# Editing a minibinder against a Sutterellaceae methyltransferase

The target was methylated-DNA--protein-cysteine methyltransferase from Sutterellaceae.

Target sequence: MSFTALYGEDPERSLWRMPAPWGSLILTECFGTLWQIEPDFTPCETPDAAPEVIARAFAVLEGYLTAPAPAAAHDVTRLFELPRLTNLPEFSRSVLRTLCETAPGTVLSYAEIAAKCGRPGAVAAVSRILASNPFPLLIPCHRAAAAGDIKRFDVTDPATFAPKTWLGQQEFSQIAAWLRLHELAFAA

Starting minibinder: PSAFEEFLEDLAELVHYYIHRFERRARANARRGSGRWSISPEEFSEIVREFLEDLAEVIEEFLEAL

The two are predicted to dock like this:
Amino acid sequence: MSFTALYGEDPERSLWRMPAPWGSLILTECFGTLWQIEPDFTPCETPDAAPEVIARAFAVLEGYLTAPAPAAAHDVTRLFELPRLTNLPEFSRSVLRTLCETAPGTVLSYAEIAAKCGRPGAVAAVSRILASNPFPLLIPCHRAAAAGDIKRFDVTDPATFAPKTWLGQQEFSQIAAWLRLHELAFAA
Amino acid sequence: PSAFEEFLEDLAELVHYYIHRFERRARANARRGSGRWSISPEEFSEIVREFLEDLAEVIEEFLEAL
């Protein structure tokens, strides 16, 4: 018996694609809100029309991919009002918000993130929270590193990017590296 | 925060993470297998075992903090 047979069809969701340098980003709309962002290597064209919540996310993501800048406070506030994030435990939201408050080109270890969130021993929890980040790019988990020695990372080496984030799978490590290089190009 | 409050936070985080694990596995299977979300008994058992291992660790940390 499959899991699907127990729960029926997946809830109503709509998938929307936007172009990205590596192919595309897939945005899931659910219950009228942004629910998930996932990278994909299949190229696409921008759709003619999309729900307002998706169109707004497209604009923010397109701006970031063109010229990364510190996240606007109002954009961060709106992001953390979404149902996908309001249903998370407070520590989980604190971890994700800490990343949103970093400047482009910043790299923090999981231990540094845990400490900044008031729980310096909670590295395993930080790792799990980042691995389930629903909004990569908007919540810049590519700025987190599992390795304790950040000084020795090579932005082009997949082993530097811990596999615990959605960008940590081998094929997506190239996207994480690209994002860090992209941010460094605009840090000057 | 108290040890009990941290335990409740850790438990809530663990539950959310493992719900995500089931969703991610089911979505990956749909991409491979013609569109329906599913999870095999073997995949289900694997994820549950990992959940129970993490849960035991969370409980142990709570008991040590008492």
């Amino acid at each position: 018996m499959s899991f699907t047979a127990l729960y029926g069809e997946d809830p109503e969701r709509s998938l929307w694609r936007m172009p990205a340098p590596w192919g595309s980003l897939i945005l899931t709309e659910c219950f009228g809100t942004l629910w998930q962002i996932e990278p994909d290597f299949t190229p696409c064209e921008t759709p003619d029309a999309a729900p307002e919540v998706i169109a707004r996310a497209f604009a923010v993501l397109e701006g970031y991919l063109t010229a990364p800048a510190p996240a606007a406070a109002h954009d961060v506030t709106r992001l953390f009002e979404l149902p996908r994030l309001t249903n998370l435990p407070e520590f989980s939201r604190s971890v994700l918000r800490t990343l949103c408050e970093t400047a482009p080109g910043t790299v923090l270890s999981y231990a540094e993130i845990a400490a900044k969130c008031g729980r310096p021993g909670a590295v395993a929890a930080v790792s799990r929270i980042l691995a389930s980040n629903p909004f990569p790019l908007l919540i810049p988990c590519h700025r987190a590193a599992a390795a304790g020695d950040i000084k020795r990372f090579d932005v082009t080496d997949p082993a530097t990017f811990a596999p615990k984030t959605w960008l940590g799978q081998q094929e997506f490590s190239q996207i994480a590296a690209w994002l860090r290089l992209h941010e460094l190009a605009f840090a000057a | 925060p108290s040890a009990f409050e941290e335990f409740l936070e850790d438990l809530a985080e663990l539950v959310h993470y493992y719900i995500h694990r089931f969703e991610r596995r089911a979505r990956a299977n749909a991409r491979r297998g013609s569109g329906r979300w599913s999870i095999s008994p073997e995949e289900f058992s694997e994820i549950v075992r990992e959940f129970l291992e993490d849960l035991a660790e969370v409980i142990e940390e709570f008991l040590e903090a008492l």

All structures and outcomes here were computed by a prediction model rather than measured, so real binding may differ.

1. The first edit, H20F, replaced a histidine in the binder's first helix that rested against target S132. Predicted affinity rose sharply, and this design became the parent. Phenylalanine kept the S132 contact, while binder E23 gained a salt bridge to target R84 and binder W37 met target R13. A larger, nonpolar ring probably seated the helix better.

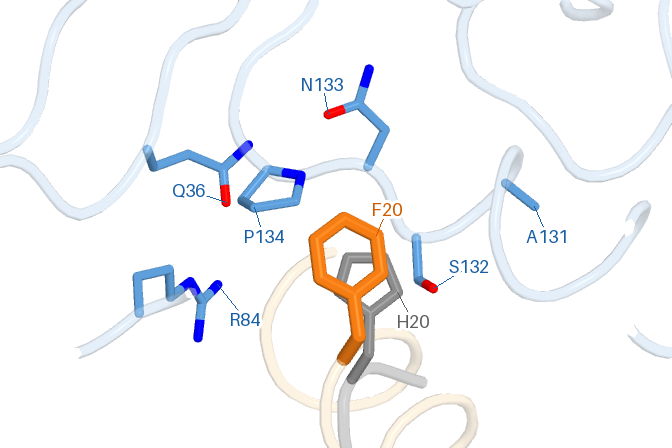
H20F near target R84 and S132, with the old side chain gray, the new one orange and target residues blue. These views use one predicted model apiece and draw its polar contacts as dashes; the description keeps to bonds found in a majority of the models.

2. F20L, R24M and R36H came together. In the parent, F20 touched target S132, R24 lay against target W166, and the loop residue R36 had no lasting partner. The result was a large predicted loss. The binder shifted, with L20 only grazing target R84 and S132, M24 meeting target E38 and W166, and H36 staying free. Losing the ring may have mattered, though no edit was isolated.

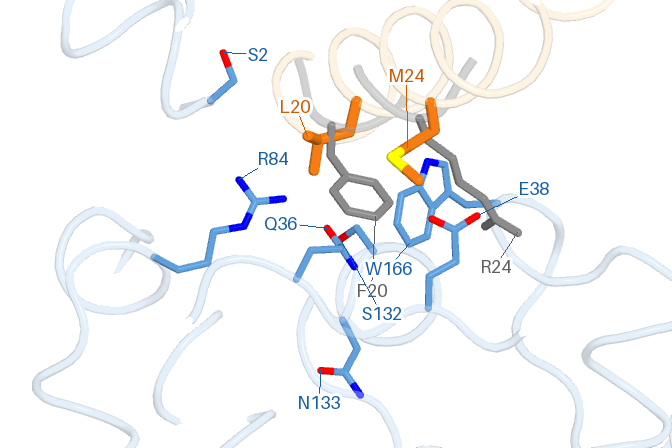
F20L and R24M among target E38, R84, S132 and W166.

3. F20M alone exchanged the ring on target S132 for a flexible chain. Predicted affinity fell. Methionine reached both R84 and S132 of the target, so merely touching this patch was apparently not enough. With histidine also ranking below phenylalanine, the site seemed to prefer a side chain that is both flat and nonpolar.

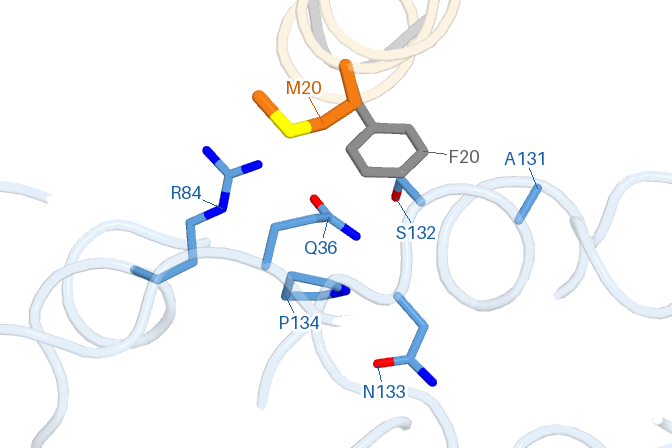
F20M beside target R84, S132 and P134.

4. R27I removed a first-helix arginine that formed a salt bridge with target E38 but sat near the like-charged target R13. Predicted affinity was probably lower. Isoleucine found no steady partner, although binder F20 picked up target R84 and P134, and binder R24 reached target Q36. The salt bridge may have been worth more than the repulsion cost.

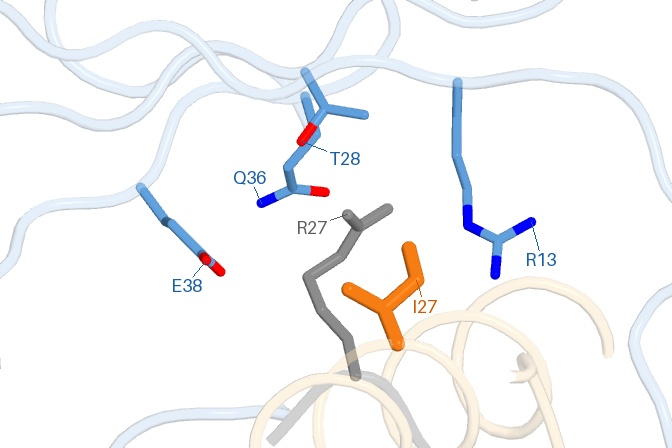
R27I with target R13, Q36 and E38.

5. Y17K put lysine in the middle of the first helix, where tyrosine leaned on target R128 and S132. The edit was predicted to weaken binding greatly, and the binder could not be placed reliably. A plausible cause was trading a broad packing surface for a positive charge beside the target's arginine.

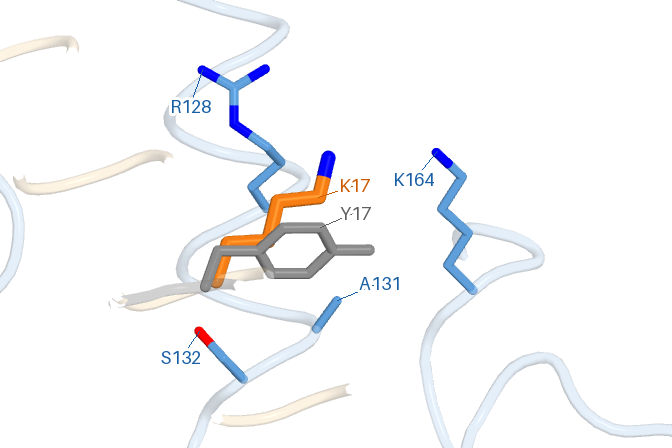
Y17K laid onto the parent's pose, near target R128 and S132.

6. One turn earlier, E13W replaced a glutamate that nestled against target A125, R128 and I129 and paired with the charge of R128. Predicted affinity decreased steeply, and no trustworthy pose emerged. Tryptophan cannot form that salt bridge and may have been too bulky for the space.

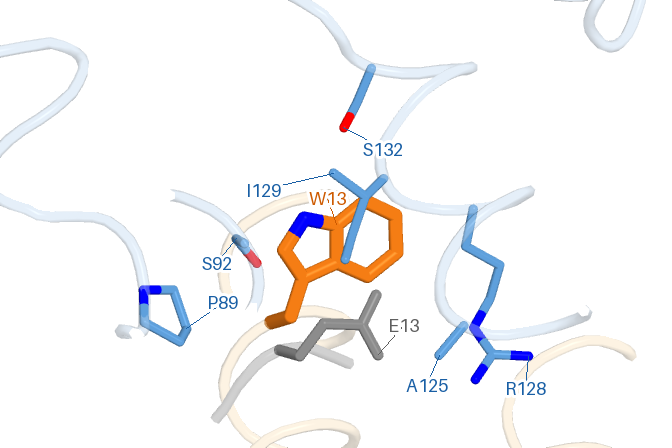
E13W among target A125, R128 and I129.

7. R21N, F22N and R24H altered three first-helix residues, of which only R24 consistently touched the target, at W166. Predicted affinity was far lower. With the pose uncertain, contacts could not explain why. Asparagine is a poor helix former, so two in a row might have destabilized the helix.

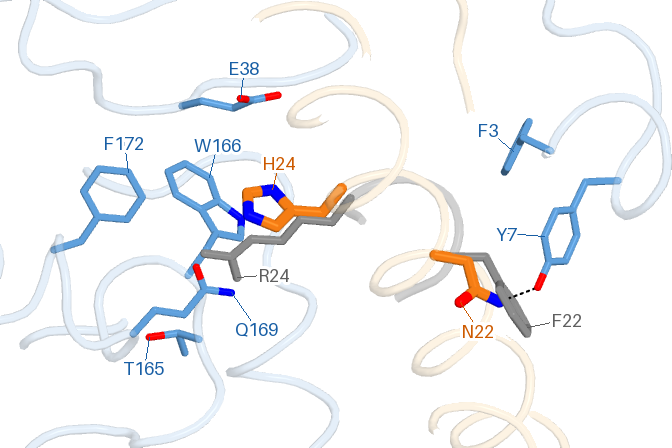
R24H and F22N with target Y7, E38 and W166.

8. F4A, E6I and R32Y changed residues near the two ends of the first helix, none with a stable target contact. Predicted affinity increased, making this the new parent. Y32 hydrogen-bonded to target D40 and lay against target L167, I6 brushed target R119, and A4 stayed clear. Binder E9 also gained packing against target F91. Tyrosine's combination of ring and hydroxyl plausibly helped, but this design alone could not divide the credit.

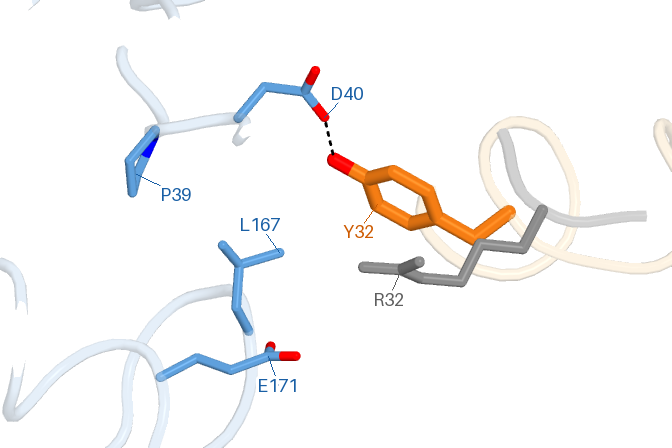
R32Y near target D40 and L167.

9. Y32N swapped that tyrosine, with its contacts to target D40 and L167, for a small polar residue. A predicted loss followed. Asparagine held neither partner, and binder R31 lost its contact with target I26. This supported a role for the tyrosine, which probably had the reach to anchor this end of the helix.

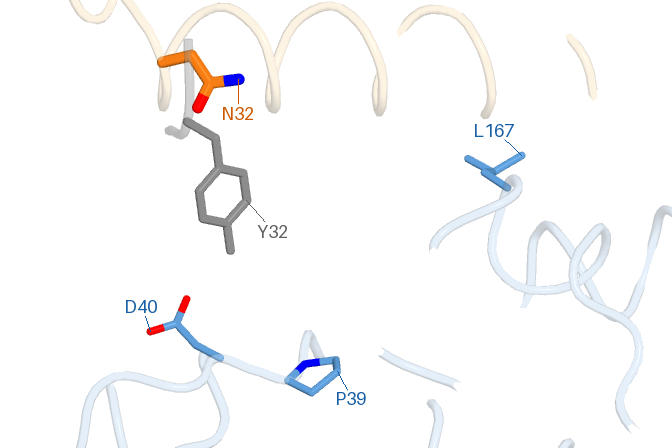
Y32N beside target P39, D40 and L167.

10. Next came A3P, H16W and A28Y, all in the first helix. H16 had hydrogen-bonded to the backbone of target N87 and touched target L88 and P89, while both alanines were free of the target. Predicted affinity was about the same, and the parent was kept. W16 lost the hydrogen bond and rested on target L88 and S132, Y28 met target T165, and P3 made no contact. New packing may have offset what was lost.

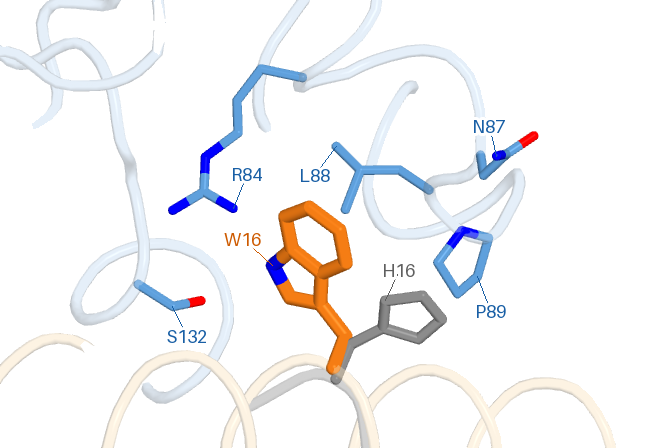
H16W with target N87, L88, P89 and S132.

11. H16W and A28Y were then combined with R25D. Of the three old residues, only H16 engaged the target, along its N87 to P89 loop. Predicted affinity fell. W16 lay along that loop without the hydrogen bond, Y28 touched target L167, and D25 had no partner. Aspartate's low helix propensity could have contributed.

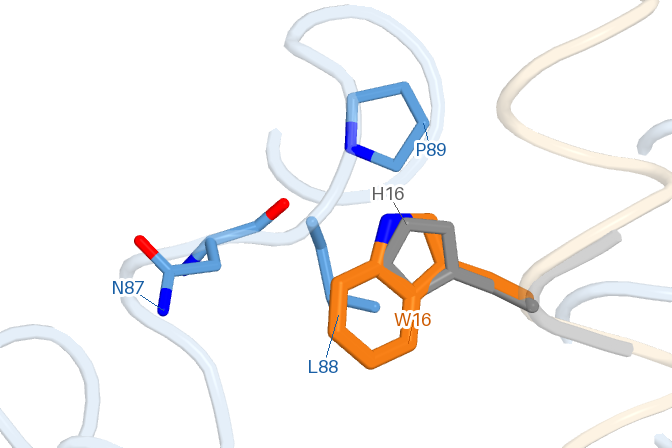
H16W beside target N87, L88 and P89.

12. L8A, at another position without a steady target contact, accompanied H16W and A28Y. This set was predicted to weaken binding. W16 preserved the histidine's hydrogen bond and loop packing, and neither A8 nor Y28 engaged the target, so the contacts did not explain the loss. The leucine may have supported the binder's own fold.

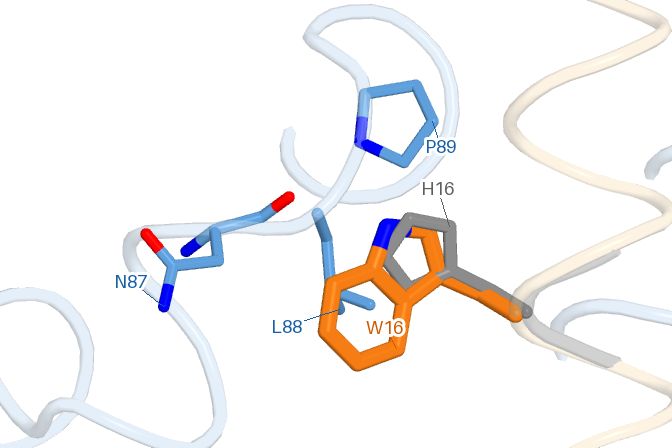
H16W and target residues N87 through P89.

13. V15M joined H16W and A28Y, replacing a valine that had no regular target partner. Predicted affinity was essentially unchanged, and the parent stayed. W16 touched only target L88, Y28 met target W166, and M15 remained free, while binder I39 gained a backbone hydrogen bond with target M1. Across these backgrounds, the two aromatic residues kept changing contacts, suggesting that neither had found a well-fitting site.

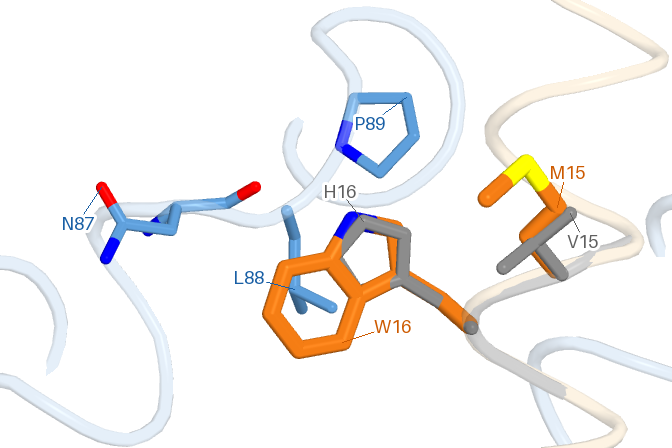
H16W and V15M near target N87, L88 and P89.

14. F20M, E23D and Y32R changed the ring on target S132, the salt bridge to target R84, and the tyrosine at target D40 and L167. Predicted affinity fell a long way. The binder moved, bringing M20 to target M1, D23 to target L6, and R24 to target L167 and Q169, with R32 unpaired. Contacts with target A125, L88 and I26 also disappeared. Disturbing several anchors at once likely let the helix slip.

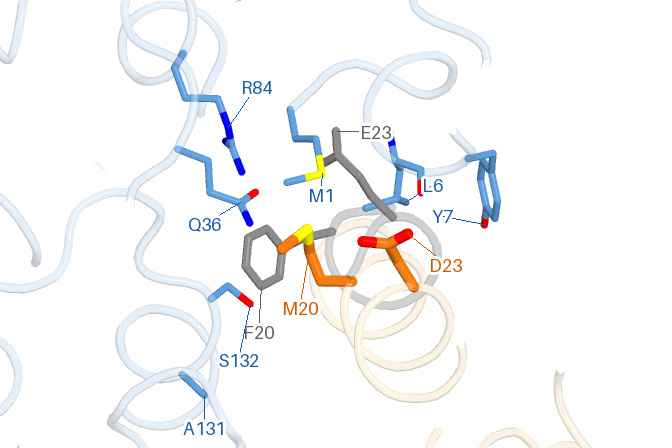
F20M and E23D among target M1, L6, R84 and S132.

15. E9A, Y17L and F20L were made together. E9 had hydrogen-bonded to the backbone of target E90 and F91, while both rings touched target S132 and Y17 also met target R128. The predicted loss was large, with no dependable pose. Alanine cannot make those side-chain hydrogen bonds and leucine lacks a flat face, so any of the edits could have contributed.

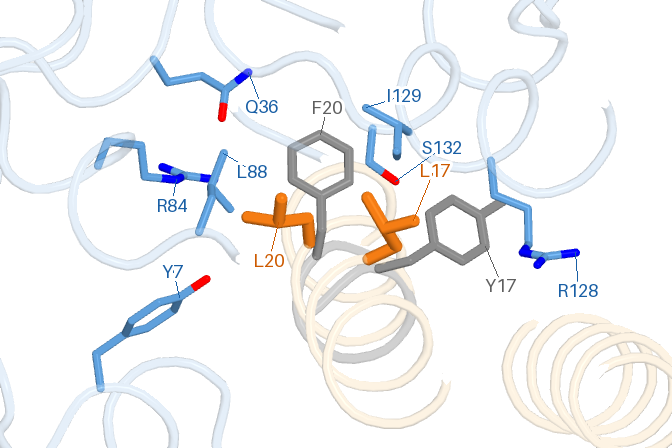
Y17L and F20L with target R84, R128 and S132.

16. E9I, Y17S and Y32I replaced the glutamate at target E90 and F91 and the tyrosines at target R128 and D40. Predicted affinity was much lower, and the binder's placement was unresolved. The edits presumably removed support at both ends and the middle of the interface.

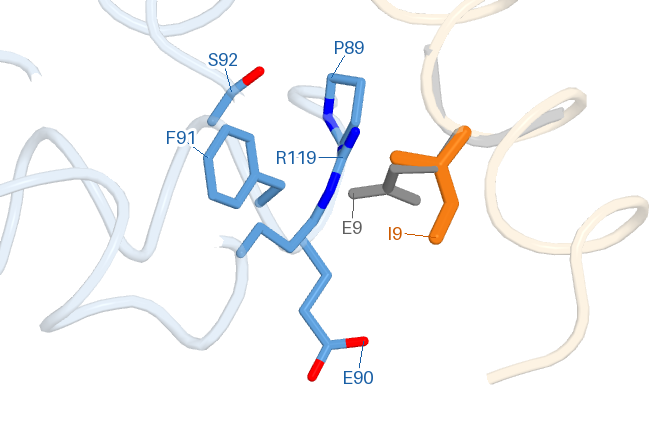
E9I laid onto the parent's pose, near target P89, E90 and F91.

17. E9N, A12N and E23A changed the same glutamate, an alanine skimming target P89, and the partner of target R84. Predicted affinity decreased greatly, leaving no reliable pose. Removing two acidic anchors was a likely cause, though crowding by N12 could also have played a part.

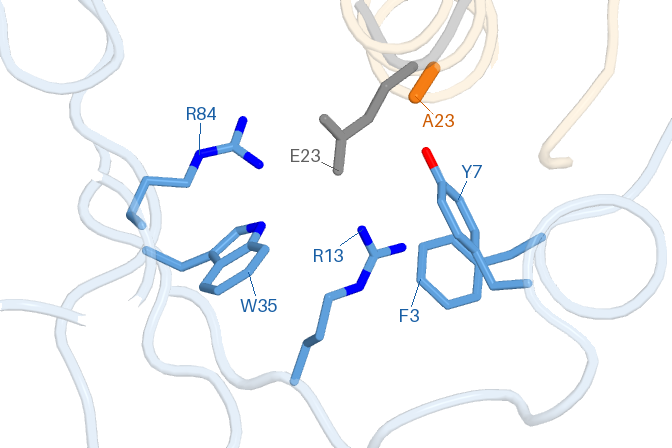
E23A laid onto the parent's pose, near target Y7, W35 and R84.

The best design overall was design 8, which carried H20F, F4A, E6I and R32Y and had far higher predicted affinity than the start.

Final sequence: PSAAEIFLEDLAELVHYYIFRFERRARANARYGSGRWSISPEEFSEIVREFLEDLAEVIEEFLEAL

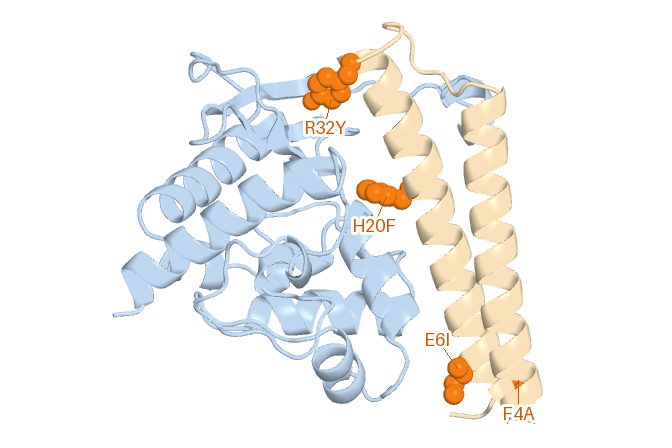
The final complex, with the target pale blue, the binder pale orange and side chains that differ from the start as orange spheres.

The predictions favored a long first helix anchored by acidic and aromatic side chains. Binder E9 hydrogen-bonded to the target backbone at E90 and F91, while binder D10, E13 and E23 paired with target R119, R128 and R84, respectively. D54 on the binder's second helix also paired with target R128. Toward the far end the charges reversed, with binder R27 and R31 meeting target E38.

Among the residues tried, the predictions preferred tyrosine at binder position 17 against target R128 and S132, phenylalanine at 20 against target S132, and tyrosine at 32 to reach target D40 and L167. Histidine sufficed at 16, where tryptophan, always accompanied by A28Y, brought no predicted gain. They argued against tryptophan at 13, lysine at 17, non-aromatic replacements at 20 or 32, and probably the loss of arginine at 27. Removing the glutamates at 9 and 23 or adding poor helix formers also looked unfavorable, though that evidence came only from combined edits.